The target is a Spy/CpxP family protein refolding chaperone from Flavobacterium sp. Its binding site spans several helices and their adjoining loops, where many lysines and arginines surround methionines, a phenylalanine and a few glutamates.

Target sequence: MKKLLVAALLVVGMTTFAQEQVKEQKAQLTPEQRVESQVKRMTKDLTLNEKQVQDVRAIVAKEVSKREENKAEMEARKAAGTKPSKEEMKARKAKFQEDEVAMDANMKKILTPEQYAKWNQKIQERKEKMEAKKAEKMKGN

The starting design is an 81-residue minibinder with two helices joined by an aspartate-rich loop.

Starting sequence: DEADFNFDELLEDIEDMLDFVFYMAWQIYRFLGDDDDDDDDDDDDEMEDELDDVEEQFAEWAADLIKEKLAAAKKKSKKKQ

The two are predicted to dock like this:
């Protein structure tokens, strides 16, 4: 009985938290606009030359396409009210890790050591921000 | 009590699901994250919208998982009668 009440409180708390995350609807970039916006930003931040810009654009286009596929999957699951199985979550996590390694290797080939170090620093900062956000939510139980 | 509810297993499953959700968000955030020099901040807002979508999906999946665990516990409690 007590354990069921605690579980019910977790559900209410998590549901309320998610429902409070209603954000302002802002204009969404098209996939093409997102690719060009990201390439422009990377070019400015890393001082990319023309060849590097073309190589990076190909990588960015691929990542934007993956993002759109993930978004479509999330929307389909939301509409169907389904959740991934444990096996599906494990497979997707392994795939994400493989893709992360592959993208890092590609960026290392395209960028000079100085550019790669700056790129990697930004990646580490983003990772730390995400890990802190994850830890904060776990403590909120 | 009336049910064989395993809170440790539930919490572990929720942690696995949260970890999965953050890996999904990380794929988006690591590449399309903010740029401190961008005055428009448009990519920040879009990233936050995508992170919100991911967090909303986590809440729905966690609620479904908890409902499943509670339903299983009720069945076991009913059988014990």
């Amino acid at each position: 009985m007590k354990k069921l009440l605690v579980a019910a409180l977790l559900v209410v708390g998590m549901t309320t938290f998610a429902q409070e995350q209603v954000k302002e609807q802002k204009a969404q970039l098209t996939p093409e606009q997102r690719v060009e916006s990201q390439v422009k930003r990377m070019t400015k931040d890393l001082t990319l030359n023309e060849k590097q810009v073309q190589d990076v654009r190909a990588i960015v286009a691929k990542e934007v396409s993956k993002r759109e596929e993930n978004k479509a999957e999330m929307e389909a699951r939301k509409a169907a009210g389904t959740k991934p199985s444990k096996e599906e979550m494990k497979a997707r996590k392994a795939k994400f890790q493989e893709d992360e390694v592959a993208m890092d290797a590609n960026m290392k080939k395209i960028l000079t050591p100085e550019q790669y170090a700056k790129w990697n620093q930004k990646i580490q900062e983003r990772k730390e921000k995400m890990e802190a956000k994850k830890a904060e939510k776990m403590k909120g139980n | 009590d009336e049910a064989d509810f395993n809170f440790d297993e539930l919490l572990e499953d929720i942690e696995d699901m949260l970890d999965f959700v953050f890996y999904m968000a990380w794929q988006i955030y690591r590449f399309l994250g903010d740029d401190d020099d961008d005055d428009d901040d448009d990519d920040d807002d879009e990233m936050e919208d995508e992170l919100d979508d991911v967090e909303e999906q986590f809440a729905e999946w966690a609620a479904d998982l908890i409902k499943e665990k509670l339903a299983a516990a009720k069945k076991k409690s009913k059988k014990k009668q």

All structures and outcomes described here are model predictions, and none comes from an experiment. Each mutant is made from and compared with the reference, meaning the best design up to that point.

## Mutant 1: D43E

With D43E, computed binding goes up sharply. Near the start of binder helix 2, Asp43 pairs with target Arg41. The longer Glu43 instead forms salt bridges with target Arg34 and Arg67 and rests against Ser37. The extra methylene probably brings the carboxylate within reach of a more favorable basic patch. This mutant becomes the reference.

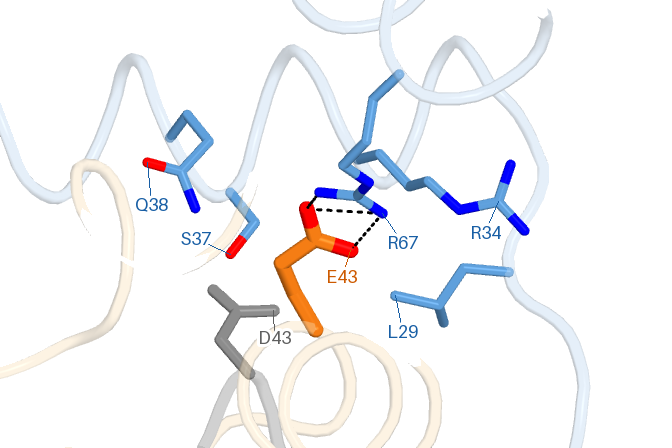
D43E near target Arg34, Ser37 and Arg67, with the old binder laid onto the new pose, the old side chain gray, the new one orange and target residues blue. These views use one predicted model apiece and draw its polar contacts as dashes; the text goes by what most predictions agree on, which may be fewer bonds.

## Mutant 2: D52S

D52S is predicted to bind far worse, and is dropped. Neither the reference's Asp52 nor the serine holds a lasting target contact from this spot in helix 2. Elsewhere, binder Asp41 loses target Ser37 and Arg41, and binder Asp42 leaves target Leu29. The local contacts do not explain so large a fall.

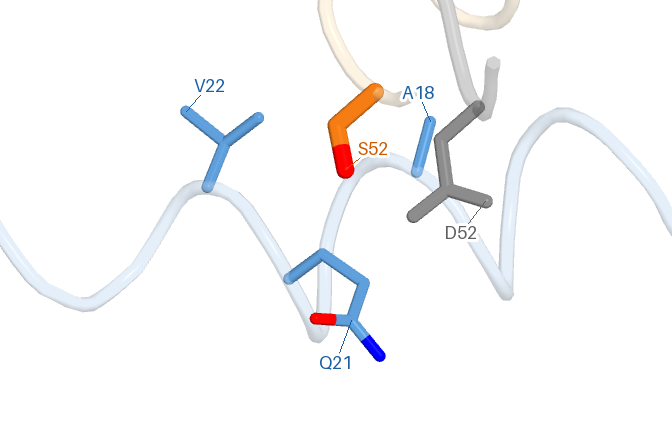
D52S with target Ala18, Gln21 and Val22.

## Mutant 3: F22Y

F22Y ranks lower and is not kept. In binder helix 1, Phe22 lies against target Met130, Glu131 and Lys134. Tyrosine keeps Met130 and hydrogen bonds to Glu131, but the pose shifts and binder Asp19 loses its salt bridge to target Lys134. Accommodating the hydroxyl may cost more than the new bond returns in this setting.

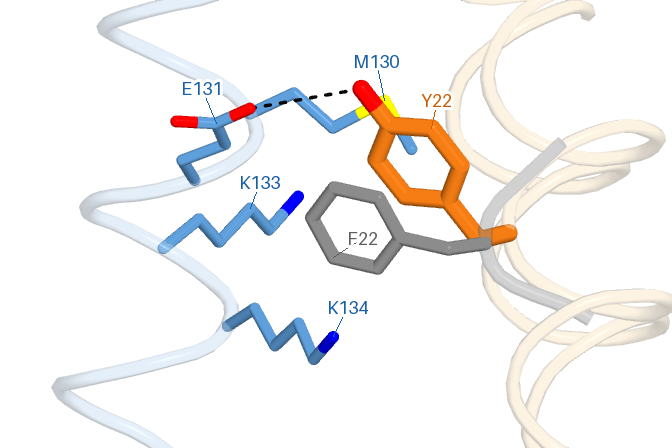
F22Y beside target Met130, Glu131 and Lys134.

## Mutant 4: Y23L/Y29K/E46K/E60F

Predicted binding is greatly reduced by Y23L/Y29K/E46K/E60F, so the reference stands. Binder Leu23 lacks the tyrosine's hydrogen bond to target Gln97, and binder Lys29 no longer covers target Arg126. Binder Lys46 gives up target Leu29 and Arg34, while binder Phe60 settles on target Lys78, and the pose moves. Adding lysines against a basic surface is a plausible cause, though no edit is isolated.

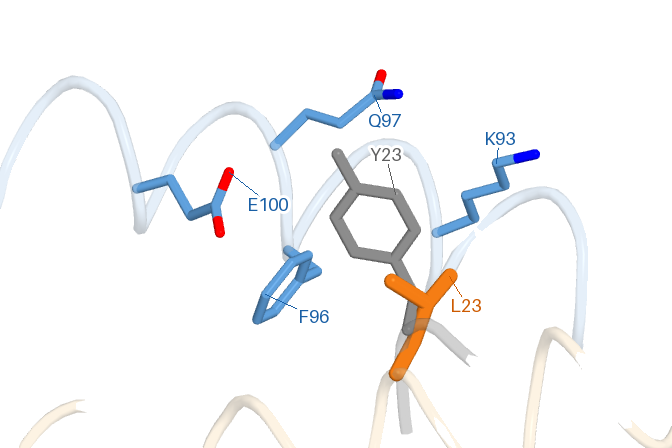
Y23L among target Lys93, Phe96, Gln97 and Glu100.

## Mutant 5: Q27A

Q27A is predicted to be highly damaging and is discarded. Alanine still touches target Phe96 from helix 1, as the glutamine does. Nearby, binder Arg30 trades its salt bridge with target Glu63 for one with Glu100, and binder Phe31 and Leu32 lose backbone hydrogen bonds. The harm may therefore be indirect, through the seating of the helix end.

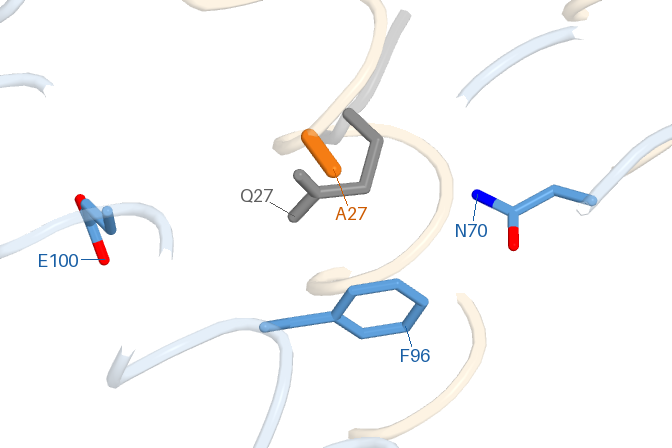
Q27A with target Asn70, Phe96 and Glu100.

## Mutant 6: F20R/L32Q/D35E/L65V

F20R/L32Q/D35E/L65V ranks far lower and is set aside. The mutant cannot be placed reliably on the target, so its contacts are unknown. In the reference, binder Phe20 sits against target Met89 and Arg92, binder Leu65 meets target Lys83, and binder loop residues Leu32 and Asp35 lie by target Arg126 and Lys129. An arginine facing Arg92 could be repelled, but any of the edits may contribute.

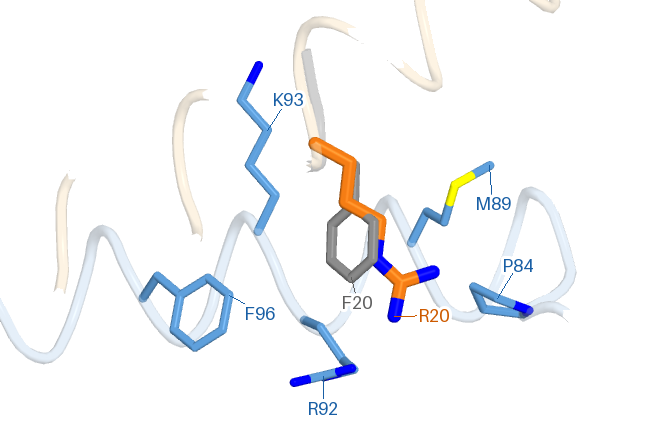
F20R laid onto the earlier design's pose, near target Met89, Arg92 and Phe96.

## Mutant 7: M24Y

M24Y is predicted to bind better. Binder Met24, in helix 1, contacts target Met74 and Phe96. Tyrosine preserves that packing, extends it to target Asn70 and hydrogen bonds to the backbone of Asn70 and Lys71. A ring with a polar tip seems to suit this hydrophobic patch edged by accessible backbone. The edit joins D43E in the reference.

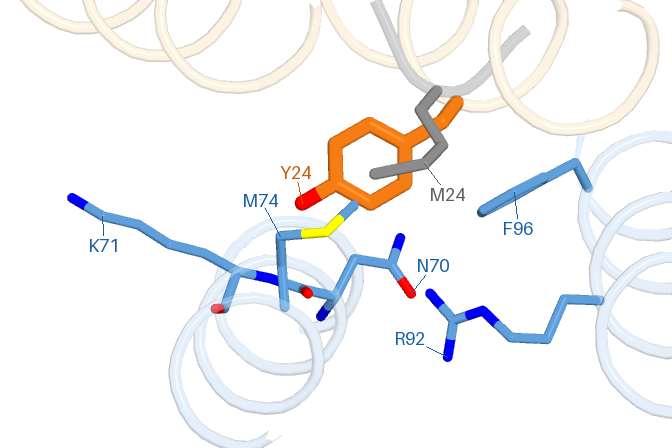
M24Y among target Asn70, Lys71, Met74 and Phe96.

## Mutant 8: Y29I

Computed binding goes down with Y29I. Late in binder helix 1, Tyr29 lies across target Arg126 and Met130, whereas isoleucine reaches only Met130. The flat ring probably covers the arginine side chain in a way that a short, branched residue cannot. The reference keeps its tyrosine.

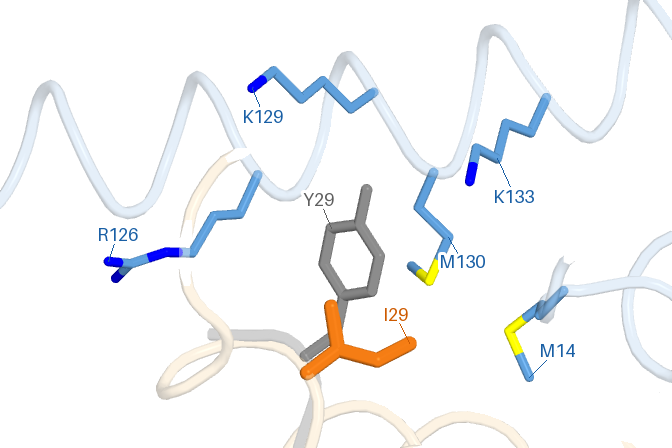
Y29I beside target Arg126, Lys129 and Met130.

## Mutant 9: R30K/D44Y/E46D/E48L

R30K/D44Y/E46D/E48L is predicted to bind much worse and is not adopted. Binder Lys30 keeps the backbone hydrogen bond to target Arg126 but loses the arginine's salt bridges to Glu63 and Glu100. In binder helix 2, Tyr44 forfeits the pairing with target Arg41, Asp46 still pairs with target Arg34, and position 48 stays off the interface. The lost charge pairs are likely contributors, though their shares cannot be separated.

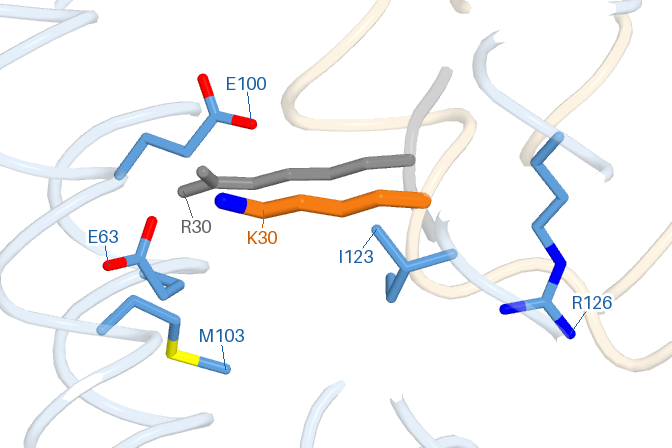
R30K with target Glu63, Glu100 and Arg126.

## Mutant 10: Y23E/Q27S/D52S/D64L

Predicted binding is improved by Y23E/Q27S/D52S/D64L, and all four edits enter the reference. Binder Leu64 reaches target Thr82 and Lys83, where the aspartate has no lasting contact. Binder Glu23 retains packing against target Lys93, Phe96 and Gln97, although it loses the Gln97 hydrogen bond and sits near the like charge of Glu100. Binder Ser27 keeps target Phe96 but not the bond to Asn70, and binder Ser52 remains unengaged.

The new leucine packing may help, but no single edit can be credited. D52S, very damaging alone in mutant 2, is either offset here or depends on its background.

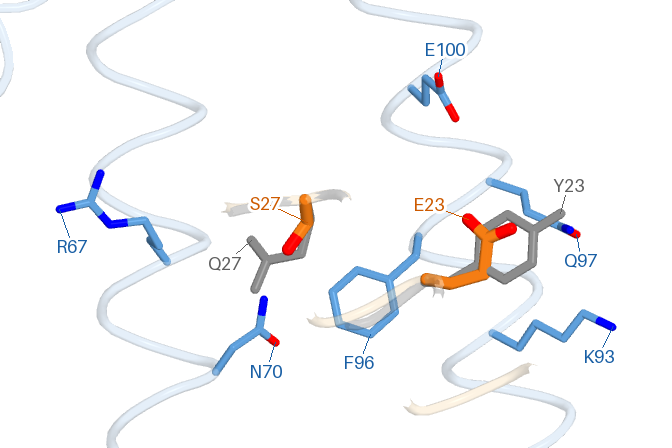
Y23E/Q27S near target Asn70, Lys93, Phe96, Gln97 and Glu100.

## Mutant 11: E46R

E46R sends computed binding down steeply. In binder helix 2, Glu46 hydrogen bonds to the backbone of target Leu29 and pairs with Arg34. Arginine finds a salt bridge to target Glu68, but lands among target Arg34, Arg67 and Lys71. Repulsion and the lost backbone bond probably outweigh the new pairing, and Glu46 stays.

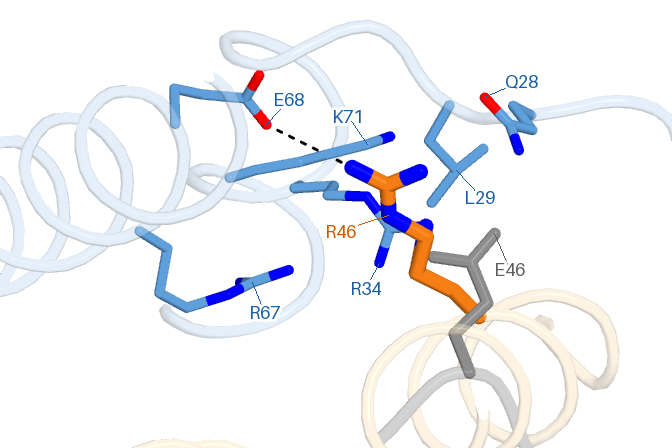
E46R among target Leu29, Arg34, Arg67, Glu68 and Lys71.

## Mutant 12: F31N

F31N is predicted to be damaging and is left out. At the end of binder helix 1, Phe31 nestles against target Gln38, Glu63 and Met103, while its backbone hydrogen bonds to Gln38 and Arg41. Asparagine retains only Met103. The bulky ring appears both to fill this space and to hold the backbone in position.

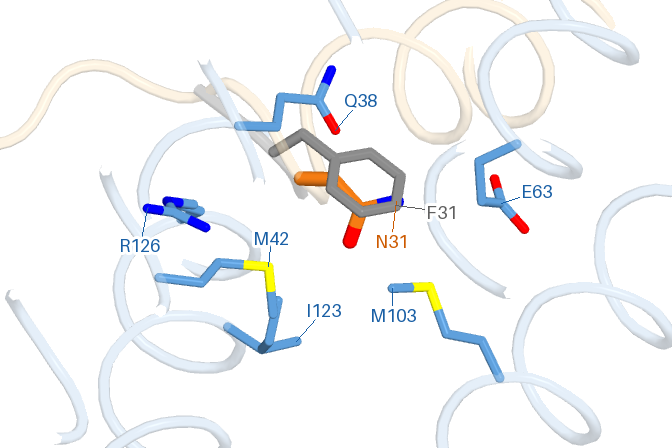
F31N with target Gln38, Glu63 and Met103.

## Mutant 13: Q57L

Q57L ranks far lower, leaving the reference as it is. Binder Gln57, in helix 2, touches target Met74, and leucine keeps that contact while adding Lys78. Binder Val54 loses Met74, and binder Trp61 exchanges target Arg77 for Met74. This rearrangement may matter, but the contacts do not clearly account for the size of the drop.

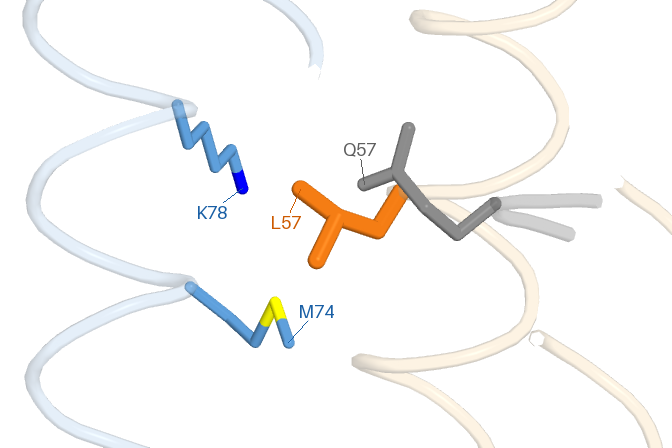
Q57L beside target Met74 and Lys78.

## Mutant 14: D19E

With D19E, predicted binding is essentially unchanged. Either acid at this helix 1 position lies against target Lys93 and forms a salt bridge with it. The flexible lysine presumably absorbs the difference in length. The reference retains Asp19.

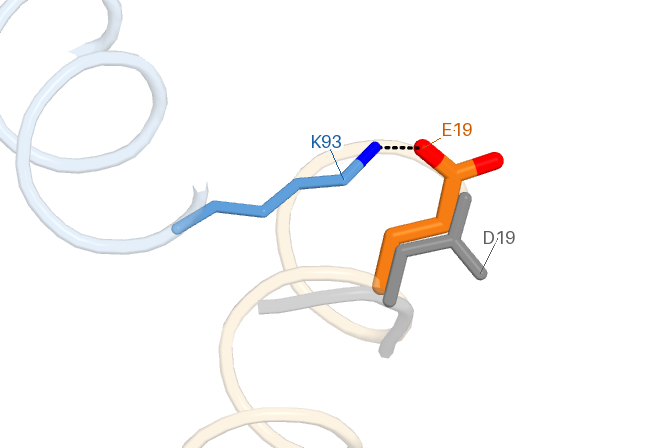
D19E next to target Lys93.

## Mutant 15: F22Y

On the current reference, F22Y is predicted to be tolerated, ranking about the same. The tyrosine again hydrogen bonds to target Glu131 and gives up Lys134, but now it stays packed against both Met130 and Glu131, without the pose shift of mutant 3. That may explain the milder result. With no clear gain, binder Phe22 remains.

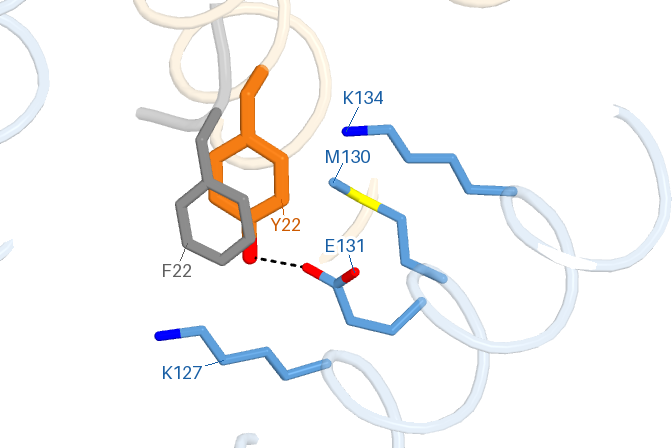
F22Y with target Lys127, Met130, Glu131 and Lys134.

## Mutant 16: E43H

E43H is predicted to bind worse and is not carried forward. Binder Glu43 rests on target Arg34 and Ser37 and pairs with Arg67, while histidine leaves them for Arg41. Binder Arg30 also loses its salt bridges. Removing the negative charge probably loosens this part of the interface.

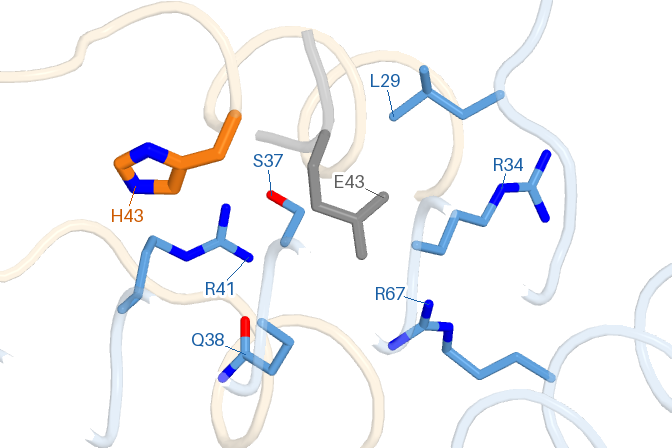
E43H near target Arg34, Ser37, Arg41 and Arg67.

## Mutant 17: E43Q

Predicted binding is reduced with E43Q, so binder Glu43 stays. Glutamine hydrogen bonds to target Ser37 and Gln38 but cannot form the salt bridge to Arg67. Because it is nearly the same size as glutamate, the result points to charge. Together with aspartate and histidine, it suggests that this position needs both reach and a carboxylate.

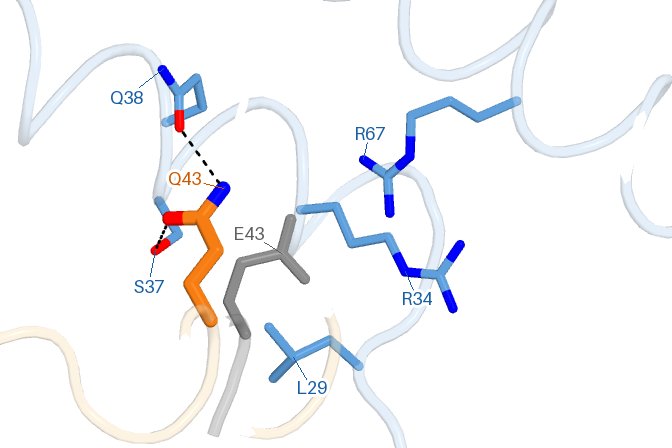
E43Q among target Arg34, Ser37, Gln38 and Arg67.

## Mutant 18: E23L/A25G/R30D/D44S

Computed binding goes far down with E23L/A25G/R30D/D44S, and the set is rejected. The pose changes, with binder Leu23 keeping only target Phe96. Binder Asp30 loses the arginine's links to target Glu63 and Glu100, and binder Ser44 releases target Arg41. Binder Ala25 only grazes target Met130, but glycine there may weaken helix 1. The charge reversal at position 30 is a reasonable suspect, though it is not tested alone.

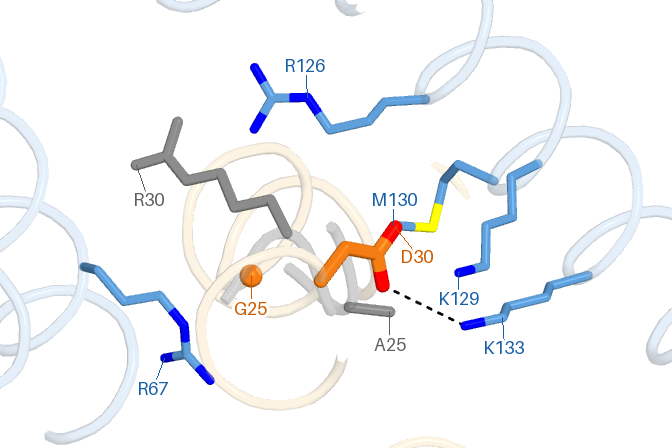
A25G/R30D with the old binder laid onto the new pose, near target Arg67, Arg126, Lys129 and Met130.

## Mutant 19: E23F/D44A/E46L/M47Y

E23F/D44A/E46L/M47Y ranks much lower and is not retained. Binder Phe23 keeps target Lys93, Phe96 and Gln97, and binder Tyr47 meets target Arg67 as the methionine does. Binder Ala44 and Leu46, however, lose the salt bridges to target Arg41 and Arg34, along with the backbone bond to Leu29, and the pose shifts. Nonpolar side chains seem a poor substitute for these acids, although the edits' effects are entangled.

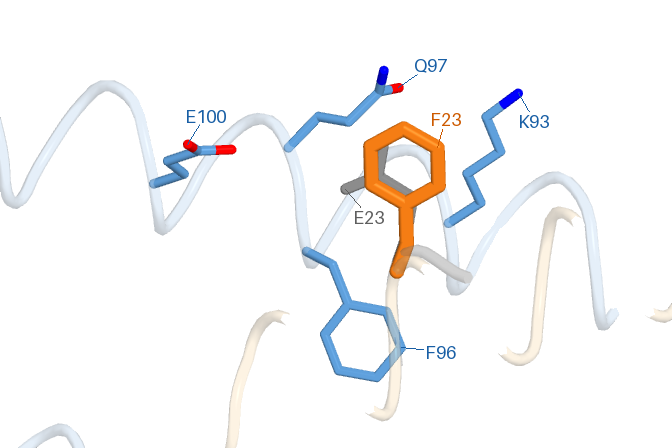
E23F beside target Lys93, Phe96, Gln97 and Glu100.

## What the predictions favor

The best design overall is mutant 10, which carries Y23E/M24Y/Q27S/D43E/D52S/D64L. It is predicted to bind far better than the starting design, and its interface is modelled with confidence.

Final sequence: DEADFNFDELLEDIEDMLDFVFEYAWSIYRFLGDDDDDDDDDEDDEMEDELSDVEEQFAEWAALLIKEKLAAAKKKSKKKQ

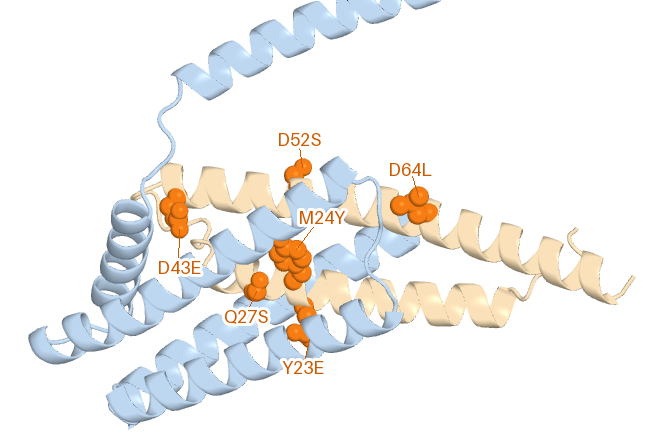
The final complex, with the target pale blue, the binder pale orange and side chains that differ from the start as orange spheres.

Along binder helix 1, the predictions favor aromatic side chains. Single edits support Tyr24 against target Asn70, Met74 and Phe96, Tyr29 across target Arg126 and Met130, and Phe31 by target Gln38 and Met103. Binder Phe20, Phe22 and Trp26 also lie in the modelled interface, though Trp26 is untested and a hydroxyl on Phe22 brings no gain. Binder Arg30 appears to suit target Glu63 and Glu100, on evidence from combined edits only.

At the start of binder helix 2, the predictions favor acids facing target Arg34, Arg41 and Arg67. Glutamate is the best residue tried at binder position 43, every mutant replacing Glu46 ranks far lower, and combined edits suggest keeping Asp44. Further along the binder, glutamine is preferred to leucine at position 57, while Trp61, Leu64 and Leu65 cover the target loop around Lys83, with their individual contributions unresolved.

The changes to avoid are positive charge facing the target's arginine cluster, neutral replacements for the acids there, and smaller residues in place of the helix 1 rings at positions 29 and 31. Binder positions 27 and 52 also call for care, since trimming either alone can greatly reduce predicted binding with little change in its own contacts.